User: The target is a lactococcin 972 family bacteriocin from Micrococcales, possibly just one domain: MRIKRNLITAGVAVSLLFGGSSAAFAATQYPAEGGTWQYGLDTWTPTASSSYQVGRCHGSTAKTSYGEVRSVNTAANSWSRASKAANYWGNSYYYRVC

The starting nanobody, numbered sequentially: DVQLVESGGGSVQAGGSLRLSCAASGKTSSIYLMGWFRQAPGKEREGVAAGFRRDGRTYYADSVKGRFTVSLDNAENTVYLQMNSLKPEDTALYYCAALTGPRRGGNAGDIFDYWGQGTQVTVSS

Backbone model:
């Protein structure tokens, strides 16, 4: 089964920002605009997160059934981060450049 | 190695109630989370309700809050969906789903490992 969401690119899953005793995977993508975009759902909390690092102004967004978090515009080479309490469905993840 | 079998579907008039069951078999000790999804013809599958086995936390779609209740019977490896105040828009094929072990998923919609074949719920006006 597959739940649709807005994704801009595809990539390789990597465990990153979530504290916890174990992690299976997070998605990692390498957007055409450059950099590394990582996103996913921590099924324990649960929390949806979107993080992005690139050599220009950027940001990231996590949207869940409980609302949306849009990171501030973030300086080149720093990680932008957005996290939001989530359900196990209906989550969307975004990145942007500015 | 987990099999899920739904039952309890059927036809009911609006305002009525149904109780769905989903029995899990196989390596059930690894089940971490069980939930219910539904799909109406021509629509995307959507989440309905989910529950943790260990601490009893539950989650609901907004469209069913207050009307549906998910519950788990760990001794019987069974998840239930009590569906009250049914409406014609609840008509769908209802699927049971299970997640084994805790995870941090990449794609939000692909976190459930096992799926049942579905049970039909039809609500007439």
């Amino acid at each position: 089964m597959r739940i649709k969401r807005n994704l801009i690119t595809a990539g390789v899953a990597v465990s990153l920002l979530f504290g916890g005793s174990s992690a299976a995977f997070a998605a990692t993508q390498y957007p055409a605009e450059g950099g590394t975009w990582q996103y996913g759902l921590d099924t324990w909390t649960p929390t949806a997160s979107s993080s992005y690092q690139v050599g220009r102004c950027h940001g990231s967004t996590a949207k869940t059934s409980y609302g949306e978090v849009r990171s501030v515009n973030t300086a080149a080479n720093s990680w932008s981060r957005a996290s939001k309490a989530a359900n196990y469905w209906g989550n969307s993840y975004y990145y942007r450049v500015c | 190695d987990v099999q899920l079998v739904e039952s309890g579907g059927g036809s009911v008039q609006a305002g009525g109630s149904l109780r769905l069951s989903c029995a899990a078999s196989g390596k059930t000790s690894s089940i971490y989370l069980m939930g219910w999804f539904r799909q109406a013809p021509g629509k995307e599958r959507e989440g309905v309700a989910a529950g943790f086995r260990r601490d009893g936390r539950t989650y609901y779609a907004d469209s069913v809050k207050g009307r549906f209740t998910v519950s788990l019977d760990n001794a019987e490896n069974t998840v239930y969906l009590q569906m009250n105040s049914l409406k014609p828009e609840d008509t769908a094929l209802y699927y049971c789903a299970a997640l084994t072990g805790p995870r941090r998923g990449g794609n939000a919609g692909d976190i459930f490992d096992y799926w049942g074949q579905g049970t039909q719920v039809t609500v007439s006006s």

Expert: All structures here, and all verdicts on whether an edit strengthens, weakens or preserves binding, are computed rather than measured.

User: The first variant is R103F/G105A/G106K, in the nanobody's CDR3. The starting design has no reliable pose, so the old residues have no assignable contacts. Would I regret ordering it?

Expert: No, predicted binding improves, and it becomes the running best. A pose emerges in which F103 grazes target T43, A105 grazes target F25, and K106 brushes target F25, G40 and L41. Such light contacts don't reveal which edit matters.

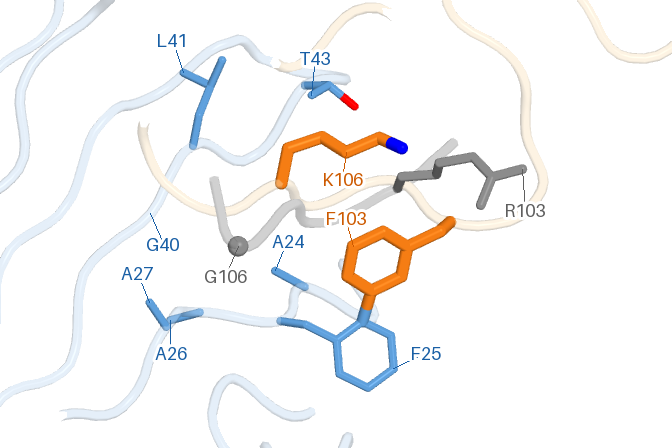
R103F and G106K near target F25, G40, L41 and T43, with old side chains gray, new ones orange and target residues blue. In every panel, a dashed line is a polar contact in that particular model; the text goes by what most predictions agree on, which may be fewer bonds.

User: Next is Y32F/R104K/F112S. In CDR1, Y32 hydrogen-bonds to target T43 and rests against it. In CDR3, R104 skims target L41, D42 and T43, and F112 leans on target Y88. Does this weaken the interaction?

Expert: Yes, the predicted interaction is far weaker, with no dependable pose. Losing the Y32 hydroxyl or the F112 ring could contribute, but the edits can't be separated.

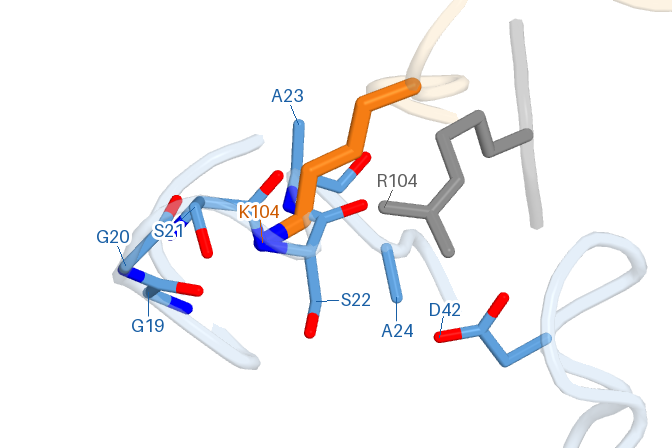
Overlay of R104K near target S21, S22 and D42.

User: Rate R104E/G109S/F112Y: helps, hurts, or neutral? R104 lies by target D42, F112 meets target Y88, and CDR3's G109 makes no lasting contact.

Expert: It hurts badly in the prediction, and the pose becomes uncertain. Glutamate reverses the charge beside acidic target D42, so repulsion is one possible cause.

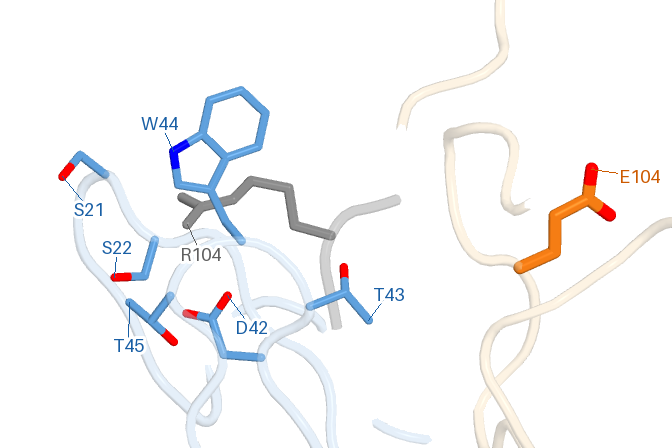
Overlay of R104E near target D42, T43 and W44.

User: Y32 and R104 both reach target T43, while Y59 in CDR2 sits against target P46 and Y88. Is Y32R/Y59L/R104E a better binder than the running best?

Expert: No, it is predicted to be much poorer, with no settled placement. Besides repeating the charge reversal, it removes a flat ring that probably suits the target's proline and tyrosine.

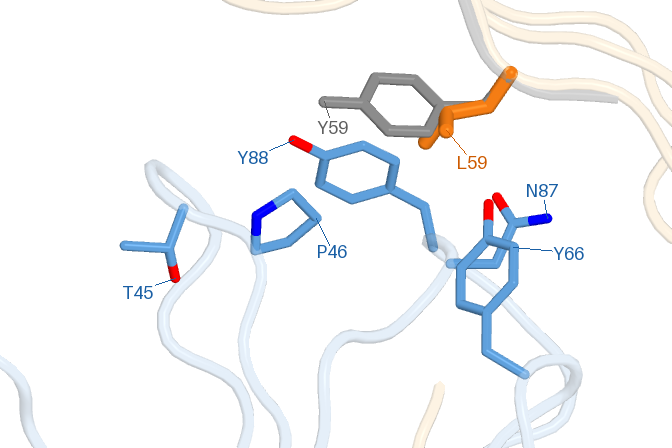
Overlay of Y59L near target P46, N87 and Y88.

User: Y32 and CDR3's L99 both press on target T43, and G109 has no steady partner. Is Y32N/L99S/G109Y an order I'd regret?

Expert: Probably; computed binding drops sharply and the pose is lost. Smaller polar side chains may leave the threonine's methyl group poorly covered, and replacing glycine could restrict the loop.

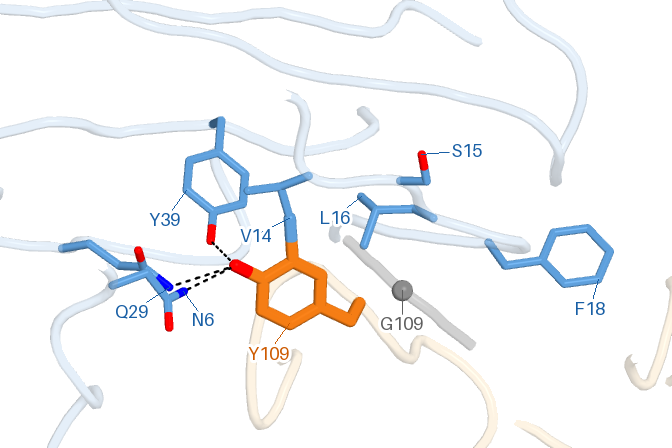
G109Y with target L16, F18 and Y39.

User: Does Y32V/L99F/R104L weaken the interaction? All the old residues touch target T43, R104 only lightly.

Expert: Yes, the modelled interaction weakens, and no clear pose remains. The replacements are all hydrophobic, which suggests that greasiness alone is not enough around this partly polar stretch.

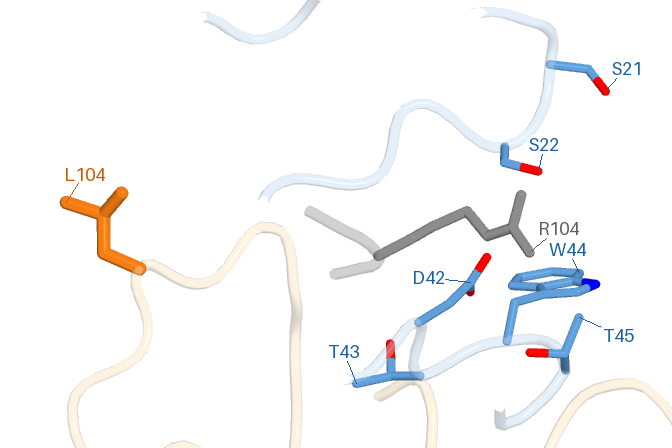
Overlay of R104L near target D42, T43 and W44.

User: How does L99M/F103W/R104Y rate? L99 rests on target T43, F103 just reaches it, and R104 skims target L41 through T43.

Expert: It hurts predicted binding and leaves the placement unresolved. Bulkier rings might crowd the loop, and the positive charge near target D42 is gone.

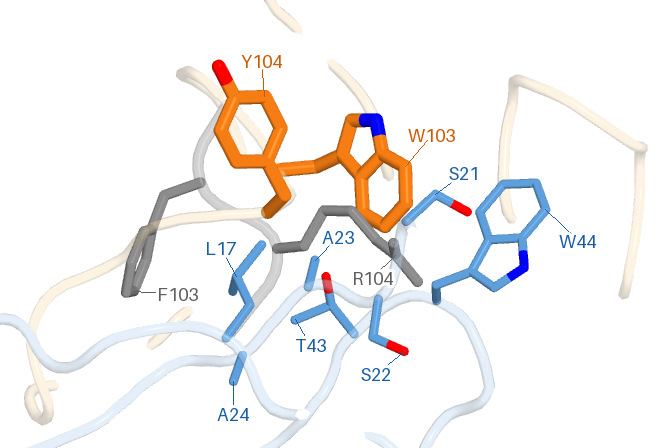
R104Y and F103W with target A24, T43 and W44.

User: CDR1's L33 lies against target Y88, L99 against target T43, and F103 brushes that threonine. Does L33F/L99D/F103Y outbind the running best?

Expert: No, it is expected to bind far less well, and it has no trustworthy pose. Aspartate puts a charge where leucine made a nonpolar contact, which may be costly, though the other edits could share the blame.

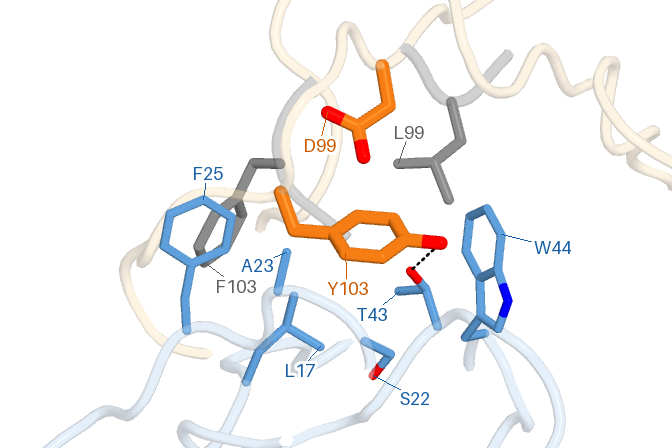
F103Y and L99D with target F25, T43 and W44.

User: L33, Y59 and F112 all contact target Y88, and Y59 also meets target P46. Would I regret ordering L33G/Y59E/F112V?

Expert: Probably; predicted binding is much worse, with no firm pose. Together these edits strip away much of the hydrophobic surface around target Y88, a likely reason for the drop.

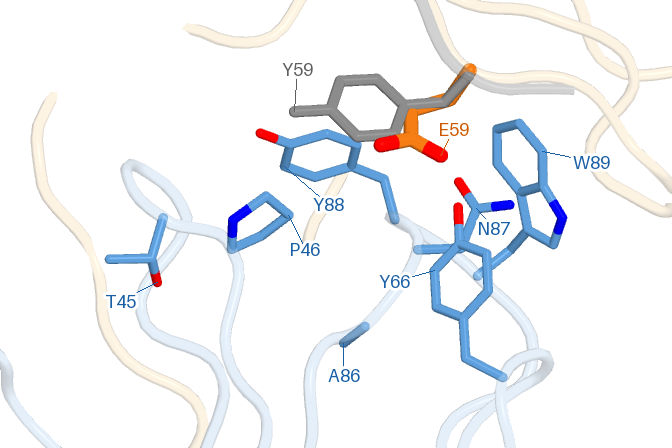
Overlay of Y59E near target P46, N87 and Y88.

User: Y32 hydrogen-bonds to target T43, L33 meets target Y88, and CDR2's F52 rests on target W44. Does Y32L/L33Y/F52I loosen the interaction?

Expert: Yes, greatly, according to the prediction, and the pose is no longer defined. Tyrosine may fit poorly in leucine's place beside target Y88, but no single edit is isolated.

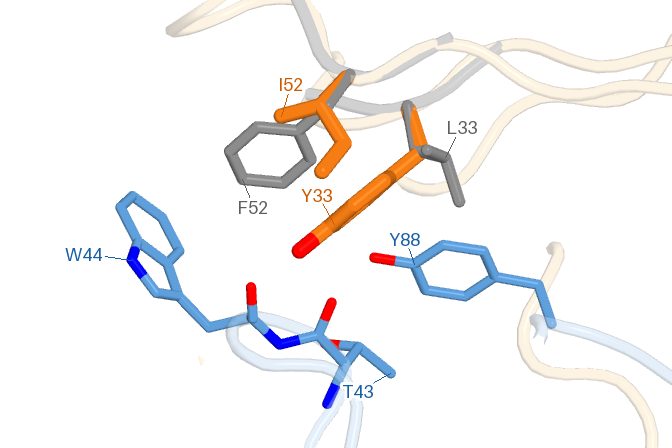
Overlay of L33Y and F52I near target T43, W44 and Y88.

User: Rate L33G/F52E/R104Y. L33 contacts target Y88, F52 contacts target W44, and R104 grazes target L41 through T43.

Expert: It hurts computed binding severely, leaving no credible pose. Glycine offers target Y88 no side chain, and the other edits make the nanobody more negative near an acidic residue; either could matter.

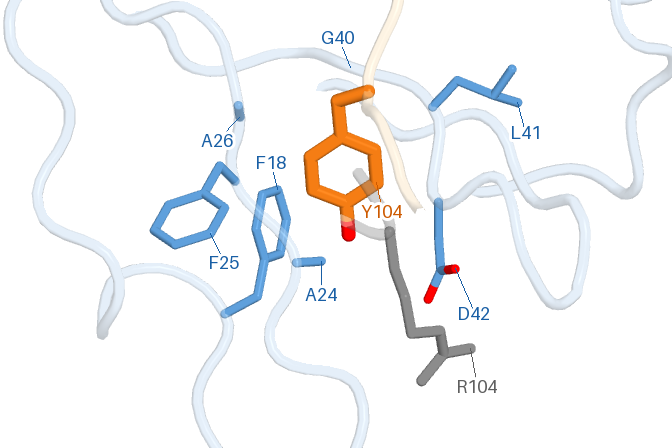
Overlay of R104Y near target F25, L41 and D42.

User: Is Y59E/R104L/G109I a better binder than the running best? Y59 lies along target P46 and Y88, R104 is by target D42, and G109 has no stable contact.

Expert: No, it is modelled as far poorer and cannot be placed reliably. As in the other variants at 59, losing the aromatic ring is a plausible contributor.

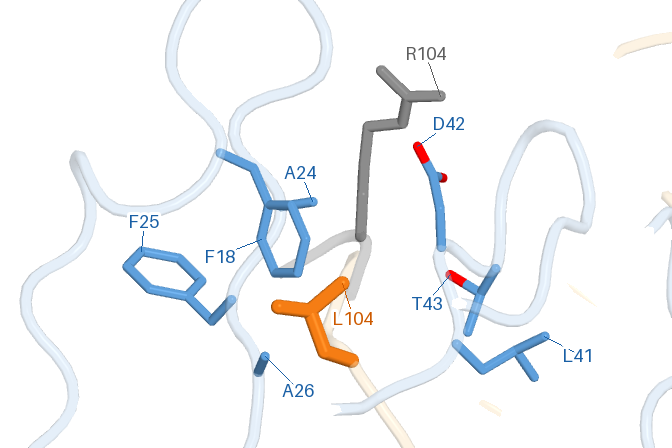
Overlay of R104L near target L41, D42 and T43.

User: F103 brushes target T43, A105 target F25, and K106 target F25, G40 and L41. Is F103R/A105G/K106A something I'd regret ordering?

Expert: Probably; expected binding gets worse and the pose dissolves. This nearly restores the starting loop, suggesting that something among the first edits helps anchor it.

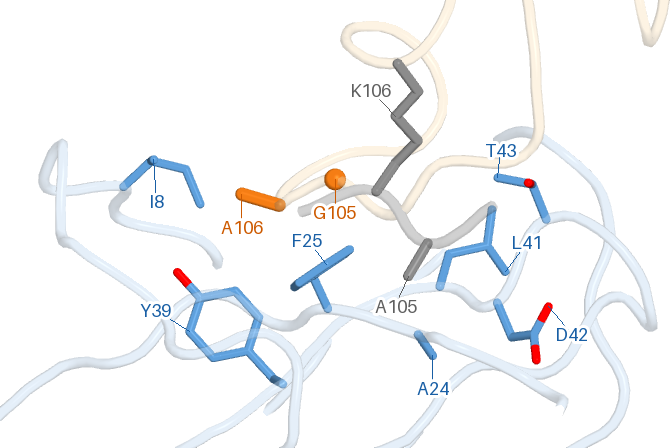
Overlay of K106A and A105G near target F25, Y39 and L41.

User: Does R104P alone weaken the interaction? The arginine makes only glancing contact with target L41, D42 and T43.

Expert: Yes, the predicted interaction weakens and the pose turns uncertain. Here position 104 itself is responsible. Every replacement tried there gives up arginine's guanidinium group, which may suit target D42; proline also restricts the backbone and removes its NH.

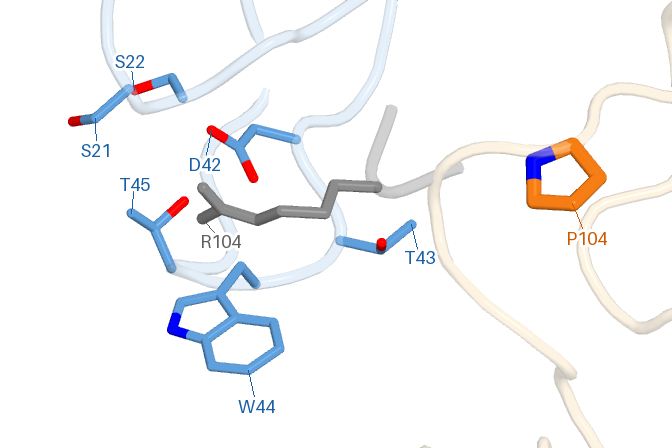
Overlay of R104P near target D42, T43 and W44.

User: Helps, hurts, or neutral for F52N/P102R/K106G? F52 rests on target W44, CDR3's P102 has no consistent contact, and K106 skims target F25, G40 and L41.

Expert: It helps greatly in the prediction and becomes the running best. The pose shifts. R102 forms a salt bridge with target D42, lies against target D42 and W44, and makes backbone hydrogen bonds with target T43. N52 only grazes target Y88, and G106 has no steady partner. Elsewhere, L99 gains contact with target Y88, F103 with target A24, and the G101 backbone hydrogen-bonds to target T43.

Arginine plausibly supplies a complementary charge, a flat group to set against tryptophan, and the backbone NH that proline lacks. Still, the gain belongs to the edits together.

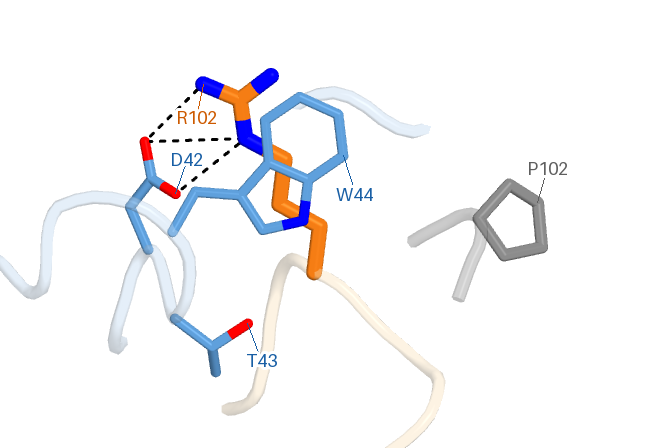
Overlay of P102R near target D42, T43 and W44.

User: In this pose, Y32 hydrogen-bonds to target T43, including its backbone, and presses against target T43 and W44. Is Y32L a better binder than the running best?

Expert: Yes, it is the better predicted binder and is carried forward. L32 keeps only the packing against target T43, while CDR3's I111 gains contact with target L41. The contacts don't fully explain the gain; perhaps the smaller side chain lets CDR3 settle closer. The same edit appeared in an earlier losing variant, so its companions or the earlier pose probably made the difference.

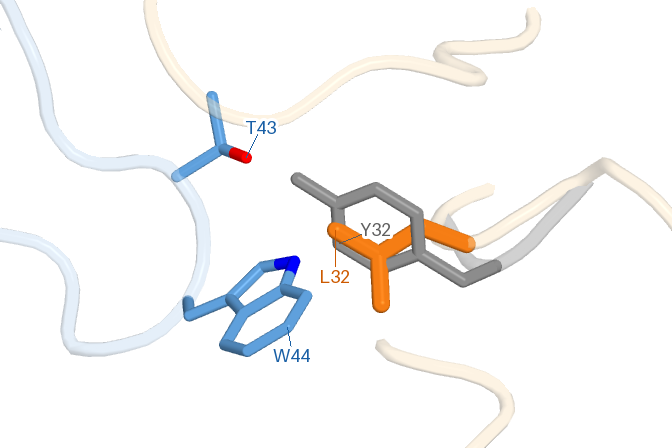
Overlay of Y32L near target T43 and W44.

User: Which design is best overall?

Expert: The one carrying Y32L/F52N/P102R/R103F/G105A, with 106 back to glycine. It is predicted to bind far better than the start, with a confidently modelled interface: DVQLVESGGGSVQAGGSLRLSCAASGKTSSILLMGWFRQAPGKEREGVAAGNRRDGRTYYADSVKGRFTVSLDNAENTVYLQMNSLKPEDTALYYCAALTGRFRAGNAGDIFDYWGQGTQVTVSS

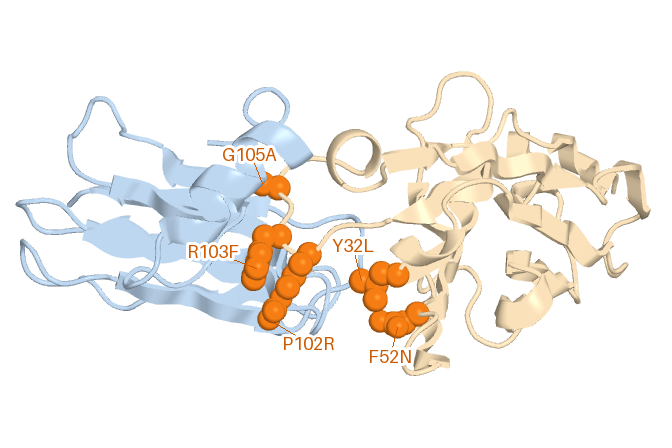
The whole final complex, target pale blue and binder pale orange, with side chains that differ from the start as orange spheres.

User: What does this target want from a binder?

Expert: The predictions favor a CDR3 running along target L41 through W44. The nanobody's R102 pairs with target D42 and lies against target W44, while the backbones of G101 and R102 hydrogen-bond to target T43 and that of R104 to target L41. Arginine is favored at 102 and 104, with nonpolar support around them: L32 and L99 on target T43, F103 on target A24, A26 and D42, A105 on target Y39, and I111 on target L41.

They also favor leucines and aromatic rings around target Y88, supplied by L33, L99, F112 and Y59, which additionally covers target P46 and N87. The nanobody's A50 and framework F37 meet target W89, and its R57 hydrogen-bonds to the backbone of target T45, though these positions are never varied.

The predictions argue against proline at 104 and, less firmly because those edits come in groups, against acidic residues at 59, 99 or 104 and against shrinking the side chains around target Y88. Tyrosine's hydrogen bonds at 32 appear dispensable in the final pose, where leucine is preferred.